The target is a DUF4351 domain-containing protein from Halanaerobium saccharolyticum.

Target sequence: MREEGKLAGKKEGIREGFLDGRKEGKKEELIETIVRLTTKKLEINSLSPKLEEKLDNTELRTLKIIRDNLLTIESLEDLEEYLN

Starting antibody Fv, numbered sequentially along each chain: VH: EVQLQESGPSLVKPSQTLSLTCSVTGDSVTSRSWSWIRKFPGNKLEYMGYISYSGNTLYHPSLKSRISITRDTSKNQHYLQLSSVTTEDTATYYCANRPLQYWGEGTLVTVSA VL: DIVLTQSPATLSVTPGDSVSLSCRASQSISQLLHWYQQKSHESPRLLIKYAGLLLSGIPSRFSGSGSGTDFTLSINSVETEDFGMYFCQQSFQKIRTFGGGTKLEIK

The predicted pose of the binder on its target:
């Protein structure tokens, strides 16, 4: 019983780590997509370091909303309105 | 923290130009885009327009011939001018950032003979 | 302009009741709908952005839902400080519009 409880605890810890890593990977991939598509659409080379920092601090839910409304983003000001 | 404060006259005569100032503290006026909003008697809110951090403006089409939003970076302020006012321009005027998260306290402007 | 229609115009409740406020858009606005509270002699206070994202410092009894044209603000177990006006606002267009408001008042 104690040995199975200890093993179950290790499995649960590994699962939680996997899910946390998967969520962080989704956020990073989404930010890279937003940056790439926005810079291409606006015909600029890059976003400023300050704007990229704001993207890094933006919740995943908001990043998904930005992705879903990229077609309405016509300026950096439009993008920044979504950010903190 | 970003803080906004409107100032200007509380009474303006018809046909005159309404001029209001928004003083910004806690950030540079050029680091954000800024909006003006007004609330009429009866609780109707109207978005009037904005000035972007690059200095571009966008105005509500119904106001476009009468409205001007400008800024002064040395004073860290942005401004609303509304020309040819009538009694229908009586409202509480607010400045806010473009996402409308930070709002000033608002200032009541009455247009009356 | 995108018209936002809020209903009901007035909602009378007793503290402890749970309520839902409706906002309908005249066209799809995705999730670009935001909710404000305004008490007498105060500026509007942003409660929820993007239909469902609760702002920091706003009590968890507030929640929002919806997408497209139909949006709901819910208050679970209304408290006395919740009475006041509630407005929805869209950011789908650069020229924002607001709903006509719902007054939440004590019964």
């Amino acid at each position: 019983m104690r040995e199975e409880g200890k093993l179950a605890g290790k499995k649960e810890g590994i699962r939680e780590g996997f899910l946390d890593g998967r969520k962080e990977g989704k956020k990073e991939e989404l930010i890279e997509t937003i940056v790439r598509l926005t810079t291409k659409k606006l015909e600029i080379n890059s976003l400023s370091p300050k704007l990229e920092e704001k993207l890094d601090n933006t919740e995943l839910r908001t990043l998904k909303i930005i992705r879903d409304n990229l077609l309405t983003i016509e300026s950096l000001e439009d993008l920044e309105e979504y950010l903190n | 923290e970003v803080q906004l404060q409107e100032s200007g006259p509380s009474l303006v005569k018809p046909s005159q130009t309404l001029s209001l100032t928004c003083s910004v503290t806690g950030d540079s006026v050029t680091s954000r885009s800024w909006s003006w909003i007004r609330k009429f008697p009866g609780n109707k809110l109207e978005y009037m327009g904005y000035i972007s951090y690059s200095g571009n403006t966008l105005y509500h089409p119904s106001l476009k011939s009468r409205i001007s939003i400008t800024r002064d970076t040395s004073k860290n302020q942005h401004y609303l001018q509304l020309s040819s006012v009538t009694t229908e321009d009586t409202a509480t005027y607010y400045c806010a950032n473009r996402p409308l998260q930070y709002w000033g306290e608002g200032t009541l402007v009455t247009v009356s003979a | 302009d995108i018209v936002l229609t809020q209903s009901p115009a007035t909602l009378s409740v007793t503290p402890g009741d749970s309520v839902s406020l409706s906002c309908r858009a005249s066209q799809s606005i995705s999730q670009l709908l935001h909710w404000y509270q305004q008490k007498s002699h105060e500026s509007p206070r942003l409660l929820i952005k993007y239909a469902g994202l609760l702002l920091s410092g706003i009590p968890s009894r507030f929640s929002g839902s919806g997408s497209g044209t139909d949006f709901t603000l819910s208050i679970n177990s209304v408290e006395t400080e919740d009475f006041g006006m509630y407005f929805c606002q869209q950011s789908f267009q650069k020229i924002r519009t607001f709903g006509g408001g719902t007054k939440l008042e004590i019964k």

All the structures and binding outcomes here are computed predictions, and none was measured in an experiment.

What does heavy-chain Ser54→Asn + light-chain Ser30→Ala do to the starting design? Computed binding goes down sharply. Both serines were making hydrogen bonds, the first from CDR-H2 to target Glu77 and the second from CDR-L1 to target Asn69. Their replacements only graze those partners, and heavy-chain Tyr53 also loses its hydrogen bond to target Glu80. The missing polar contacts probably explain the drop, though neither change can be singled out. The starting design remains the template, the best so far, on which the next round builds.

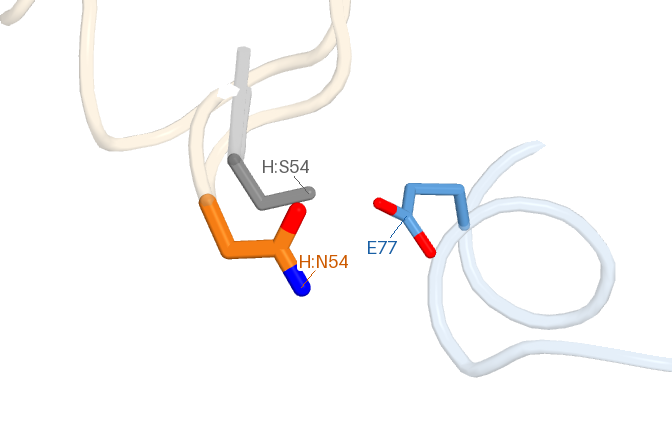
Heavy-chain Ser54→Asn beside target Glu77, with the old side chain in gray, the new one in orange and the target in blue. In every panel, a dashed line is a polar contact in that particular model; the text goes by what most predictions agree on, which may be fewer bonds.

How does heavy-chain Arg32→Gln fare? Predicted binding stays about level. Neither side chain keeps a lasting contact with the target from this CDR-H1 position, so the positive charge appears dispensable. The template keeps its arginine.

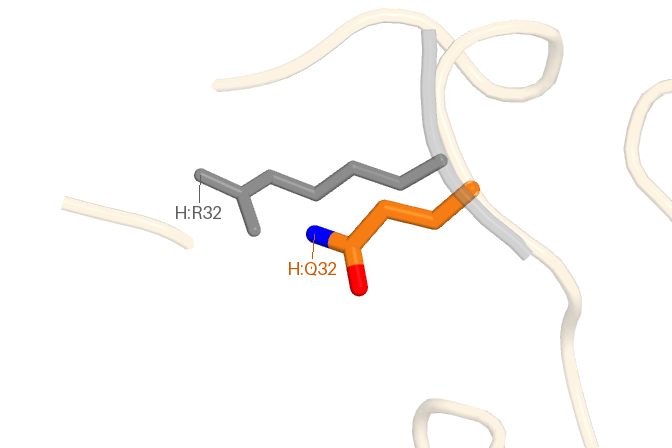
Heavy-chain Arg32→Gln, with no target residue near enough to draw.

What comes of heavy-chain Tyr53→Lys + light-chain Leu53→Ile? The pair is predicted to boost binding, and both changes enter the template. The tyrosine lay against target Glu77 and Glu80 and hydrogen-bonded to the latter. Lysine still rests on Glu77, adds a backbone hydrogen bond with it and forms a salt bridge with Glu80, a natural match for an acidic surface.

In CDR-L2, isoleucine leans on target Arg61 as leucine did. Light-chain Gly52 gains a backbone hydrogen bond to that arginine, while heavy-chain Ser54 loses its bond to target Glu77. Charge pairing is a tempting explanation, but this round cannot divide the credit.

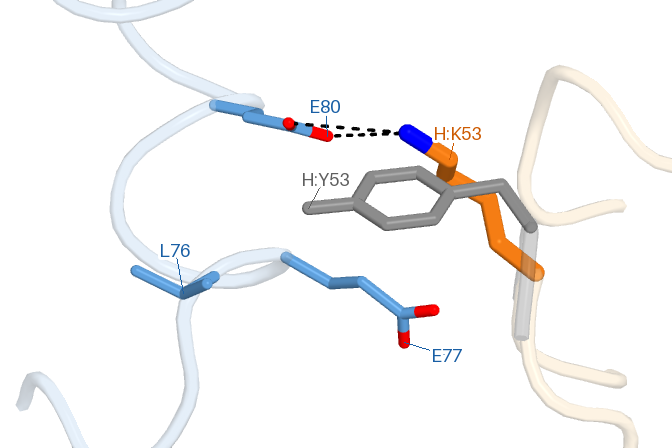
Heavy-chain Tyr53→Lys with target Leu76, Glu77 and Glu80.

Where does heavy-chain Ser33→Gly + light-chain Gly52→Phe lead? Computed binding goes up, so both are carried forward. Heavy-chain Ser33 hardly reached target Glu77, whereas glycine makes a backbone hydrogen bond to it, and heavy-chain Arg98 now settles against the same glutamate. Removing a side chain may allow a closer approach. In the light chain, phenylalanine trades the glycine's backbone hydrogen bond for packing against target Arg61 and Ile65, whose hydrocarbon portions suit an aromatic ring. Either change, or both, could be responsible.

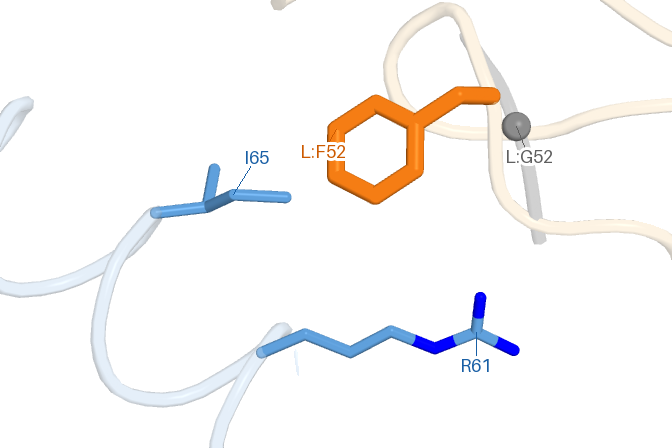
Light-chain Gly52→Phe with target Arg61 and Ile65.

What about heavy-chain Ser54→Arg + heavy-chain Pro99→His? This combination is predicted to diminish binding greatly and is dropped. Arginine finds no salt bridge, merely swapping the serine's faint contact with target Glu77 for one with target Leu76. In CDR-H3, histidine sits against target Glu81 as proline did. The contacts do not explain so large a loss, although replacing a rigid proline could unsettle the loop.

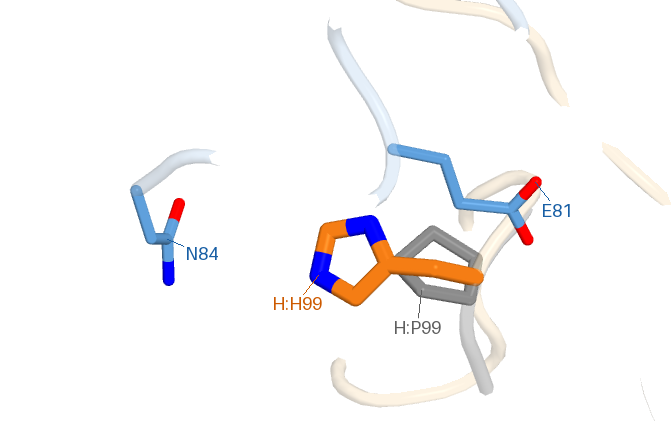
Heavy-chain Pro99→His with target Glu81 and Asn84.

Does light-chain Phe92→Leu make a difference? Computed binding hardly moves, and phenylalanine stays. Its ring in CDR-L3 rests on target Thr72, which the smaller leucine only skims. Heavy-chain Arg98 also loses its packing against target Glu77 and its salt bridges to Glu77 and Asp78. Apparently the interface can spare these contacts.

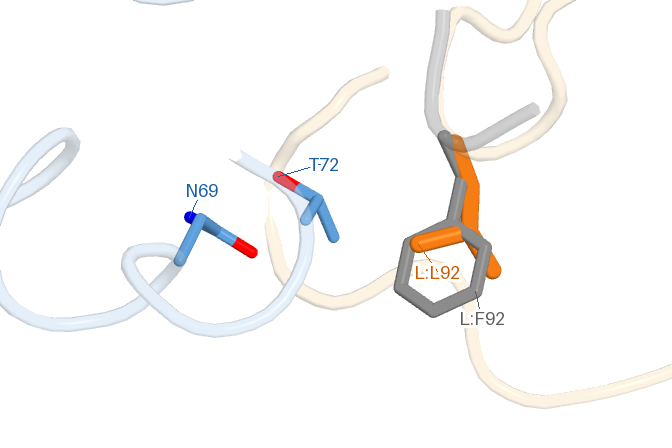
Light-chain Phe92→Leu with target Asn69 and Thr72.

What happens with light-chain Ile53→Leu, a return to the starting residue? Computed binding goes down, so the template keeps isoleucine. That side chain lies against target Arg61, while leucine here only brushes target Glu59 and Thr62. This isolates one of the changes from the third round and shows that isoleucine is favored in the current template. Its branch near the backbone may fit better, but leucine did reach Arg61 in the starting design, so the lost contact may not be the whole story.

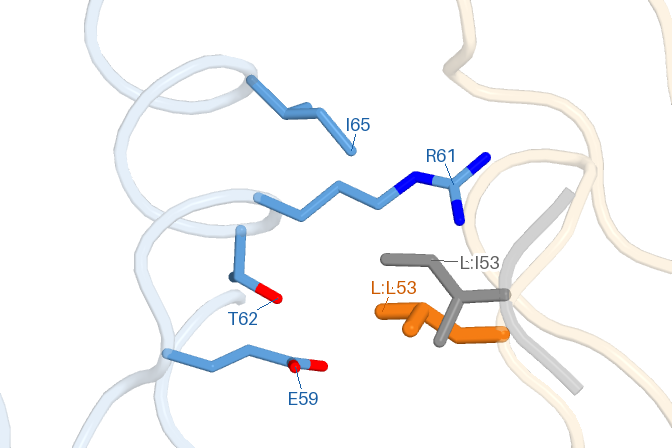
Light-chain Ile53→Leu among target Glu59, Arg61, Thr62 and Ile65.

How does the template respond to heavy-chain Ser52→Thr + light-chain Ser30→Pro? Predicted binding falls, and neither change is kept. Threonine makes fuller contact with target Glu77 than serine did. Proline, however, has no hydroxyl to maintain the hydrogen bond to target Asn69, and it constrains the backbone as well. That loss may outweigh the extra packing, though the changes are not tested separately.

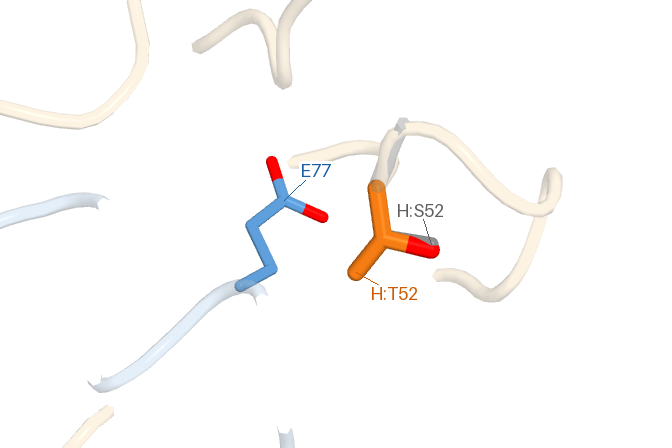
Heavy-chain Ser52→Thr beside target Glu77.

And light-chain Ser30→Gly + light-chain Phe92→Glu? Together they are predicted to diminish binding, leaving the template as it is. Glycine gives up the hydrogen bond to target Asn69, and glutamate scarcely meets target Thr72, where the ring used to sit. Leucine lost that same packing without a clear penalty, so the likelier causes are the missing hydrogen bond or a new negative charge facing a target site rich in acids.

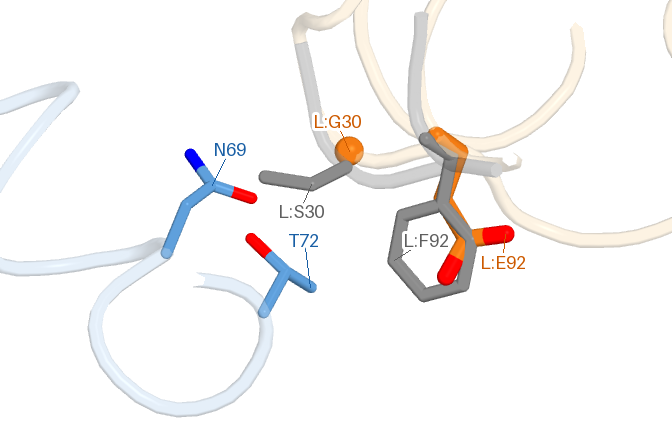
Light-chain Ser30→Gly + light-chain Phe92→Glu with target Asn69 and Thr72.

What does light-chain Ser30→Asn do on its own? Computed binding goes up, and asparagine joins the template. It preserves the hydrogen bond to target Asn69 and also nestles against that residue. Next door, light-chain Gln31 picks up packing against target Ile65 and hydrogen bonds to target Asp68 and Asn69. An amide reaches farther than a serine hydroxyl and has separate donor and acceptor groups, which may help organize this polar patch. Here the gain belongs to a single change, even though much of the new contact comes from its neighbor.

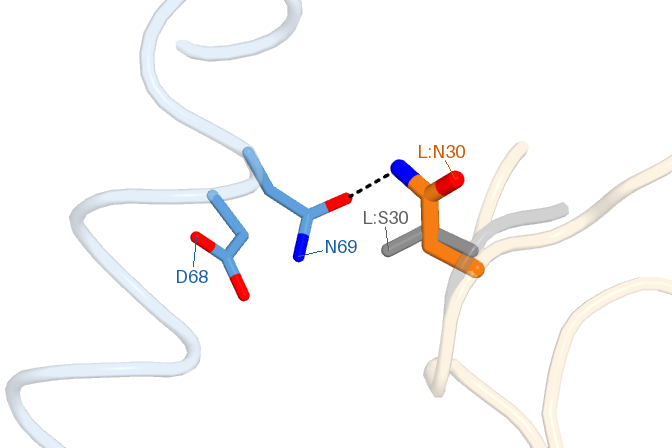
Light-chain Ser30→Asn with target Asp68 and Asn69.

What if CDR-L3 exchanges its basic residues, through light-chain Lys94→Arg + light-chain Arg96→Lys? Predicted binding is essentially unchanged, and the swap is not adopted. Position 94 still forms a salt bridge with target Asp78, as does position 96 with target Glu81, suggesting that either positive side chain will serve. Around target Glu77, hydrogen bonds appear from heavy-chain Ser52 and Ser54 while the one from heavy-chain Gly33 disappears.

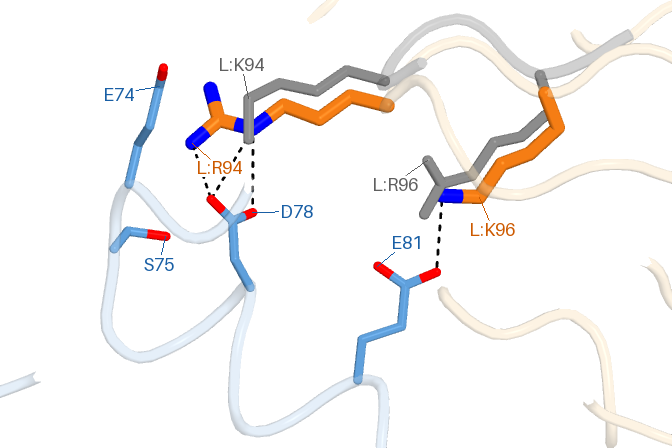
Light-chain Lys94→Arg + light-chain Arg96→Lys with target Glu74, Ser75, Asp78 and Glu81.

What is the effect of light-chain Leu32→Ala? Computed binding goes down steeply, and leucine is retained. It fits against target Asn69 and Tyr82, while alanine's methyl group keeps no stable contact. Shortening the side chain probably leaves a gap in the interface. With no other change involved, this is strong evidence that the position matters to the prediction.

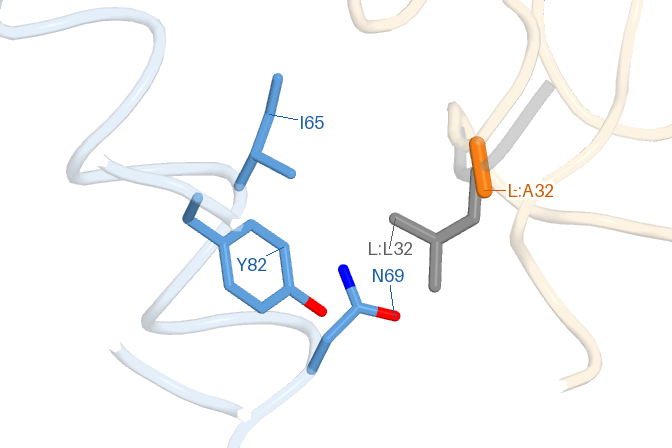
Light-chain Leu32→Ala with target Ile65, Asn69 and Tyr82.

How about heavy-chain Arg32→Gln + light-chain Arg96→Lys? The pair leaves predicted binding about where it was, so the template stands. Glutamine sacrifices only a glancing contact with target Glu77, and lysine maintains the salt bridge to target Glu81. Elsewhere, light-chain Lys94 gains a salt bridge to target Glu74, and heavy-chain Arg98 stops packing against target Glu77.

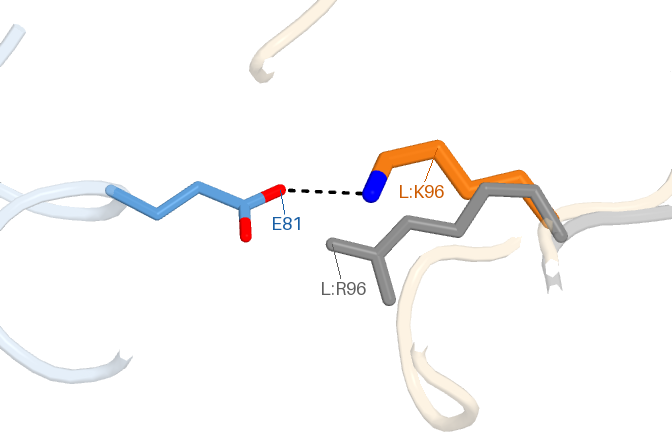
Light-chain Arg96→Lys beside target Glu81.

What follows from heavy-chain Gly33→Arg + light-chain Tyr50→His? Computed binding holds roughly steady, and neither is taken forward. Histidine lies against target Ile65 and Tyr82, as tyrosine did. Where glycine offered only a backbone hydrogen bond, arginine presses against target Glu77, bonds to its backbone and forms salt bridges with Glu77, Asp78 and Glu81. Meanwhile heavy-chain Arg98 loses its hold on target Glu77 and Asp78. The arginines may be competing for the same acids, so that the new one mostly takes over existing work.

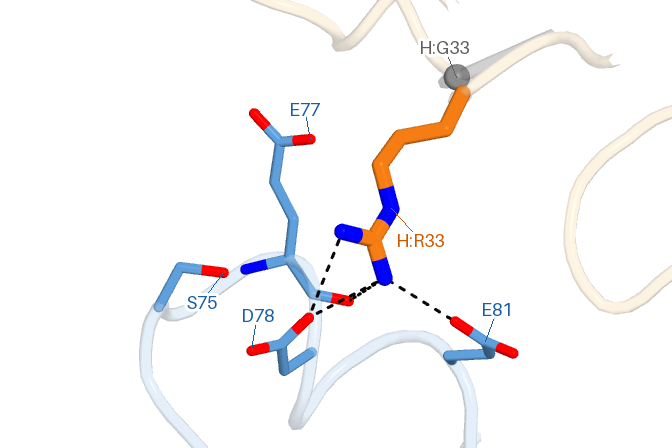
Heavy-chain Gly33→Arg with target Ser75, Glu77, Asp78 and Glu81.

Does heavy-chain Ser54→Asp + light-chain Ala51→Ser shift anything? Predicted binding is much the same, and the template is unaltered. Heavy-chain Ser54 had only a marginal contact with target Glu77, which aspartate gives up, and light-chain position 51 has no regular partner before or after. Both positions seem peripheral in this template, which may be why the extra negative charge is tolerated.

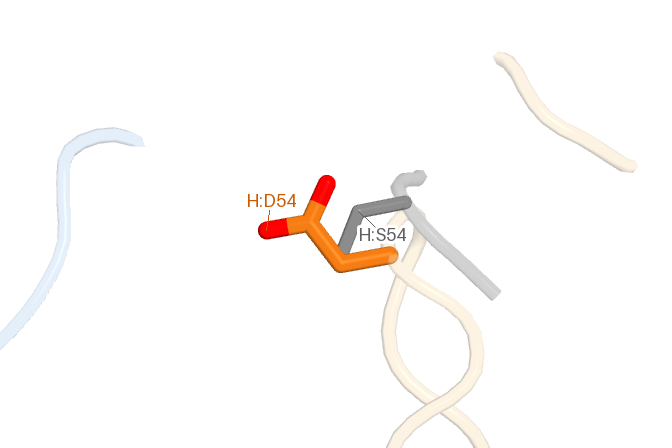
Heavy-chain Ser54→Asp, with no target residue close enough to show.

What does light-chain Arg96→Lys do alone? It has no clear effect on computed binding, so arginine stays. The salt bridge to target Glu81 survives, as in both earlier rounds with this change. Target Glu77 loses its backbone hydrogen bond with heavy-chain Gly33 and its salt bridge with heavy-chain Arg98, but gains a backbone bond with heavy-chain Ser54. Light-chain Lys94 also pairs with target Glu74. This acidic patch appears to accept several arrangements about equally well.

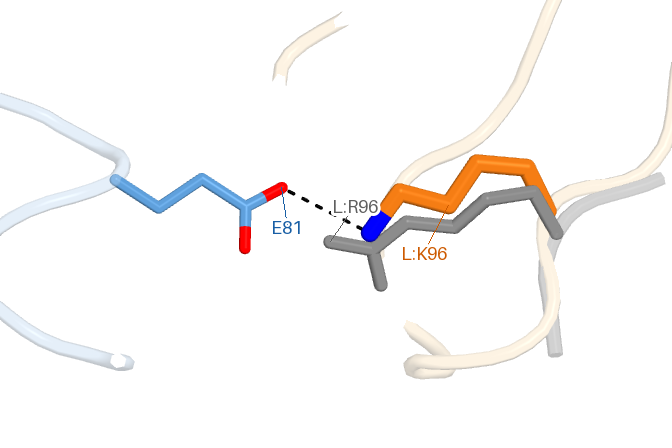
Light-chain Arg96→Lys and target Glu81.

How does heavy-chain Gly33→Tyr + light-chain Tyr50→Phe turn out? It is predicted to diminish binding and is set aside. Phenylalanine preserves the ring contacts with target Ile65 and Tyr82. The new heavy-chain tyrosine leans on target Glu77, but the backbone hydrogen bonds to that residue from heavy-chain positions 33 and 53 are gone. Size alone is an unlikely cause, since arginine was tolerated at 33. A rigid, uncharged ring may disturb the polar network without replacing it, though a cost from the light-chain change cannot be excluded.

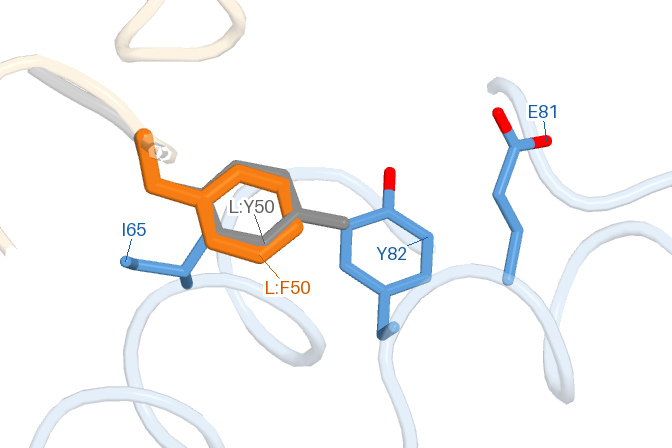
Light-chain Tyr50→Phe with target Ile65, Glu81 and Tyr82.

What results from heavy-chain Arg98→Tyr + light-chain Ile53→Leu? Computed binding goes down, and both changes are discarded. From CDR-H3, arginine formed salt bridges with target Glu77, Asp78 and Glu81, whereas neutral tyrosine only grazes the last two. Leucine keeps the contact with target Arg61 this time. Losing the charge plausibly hurts, but leucine already lowered predicted binding by itself, so the arginine's share is uncertain.

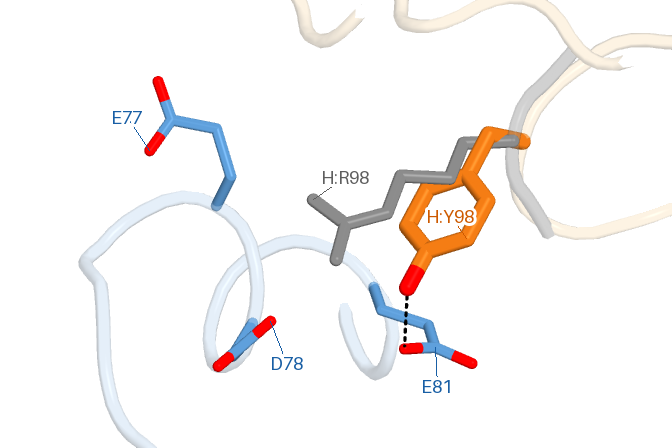
Heavy-chain Arg98→Tyr with target Glu77, Asp78 and Glu81.

The best design overall is the template from the tenth round, predicted to bind far better than the start. It carries heavy-chain Ser33→Gly + Tyr53→Lys and light-chain Ser30→Asn + Gly52→Phe + Leu53→Ile.

Final sequence: VH: EVQLQESGPSLVKPSQTLSLTCSVTGDSVTSRGWSWIRKFPGNKLEYMGYISKSGNTLYHPSLKSRISITRDTSKNQHYLQLSSVTTEDTATYYCANRPLQYWGEGTLVTVSA VL: DIVLTQSPATLSVTPGDSVSLSCRASQSINQLLHWYQQKSHESPRLLIKYAFILLSGIPSRFSGSGSGTDFTLSINSVETEDFGMYFCQQSFQKIRTFGGGTKLEIK

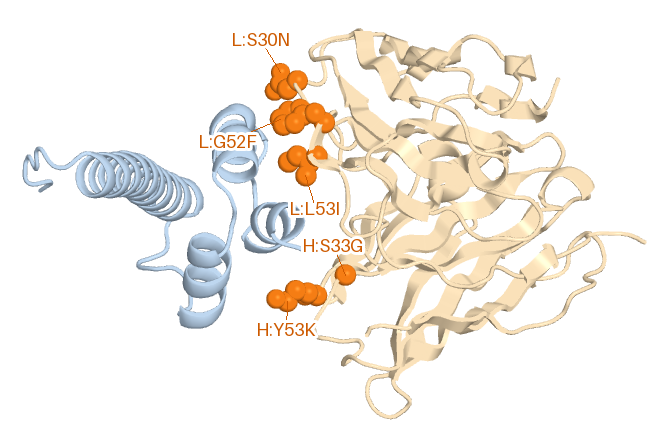
The whole final complex, with the target in pale blue, the binder in pale orange and side chains that differ from the start as orange spheres.

The final interface is modelled with confidence, and the predictions favor a binder that serves two different surfaces. For the acidic one, they favor positive side chains within reach of a partner: heavy-chain Lys53 at target Glu80, heavy-chain Arg98 among target Glu77, Asp78 and Glu81, and lysine or arginine at light-chain 94 and 96, facing target Asp78 and Glu81. Glycine at heavy-chain 33 supplies a backbone bond to target Glu77, and heavy-chain Pro99 rests on target Glu81. Designs that add further arginines here bring no predicted gain.

Along target Arg61, Ile65, Asn69 and Tyr82, the predictions favor close packing from the light chain: leucine at 32, aromatic rings at 50 and 52, and isoleucine at 53. Beside these, amides at light-chain 30 and 31 suit target Asn69 and Asp68. Single changes give the firmest support to light-chain Leu32, Ile53 and Asn30, while light-chain 92, near target Thr72, accepts phenylalanine or leucine.

The clearest thing to avoid is trimming light-chain Leu32 to alanine. On the weaker evidence of paired changes, the predictions also disfavor a light-chain 30 side chain that cannot hydrogen-bond, glutamate at light-chain 92, tyrosine at heavy-chain 33 or 98, and arginine at heavy-chain 54 together with histidine in place of heavy-chain Pro99.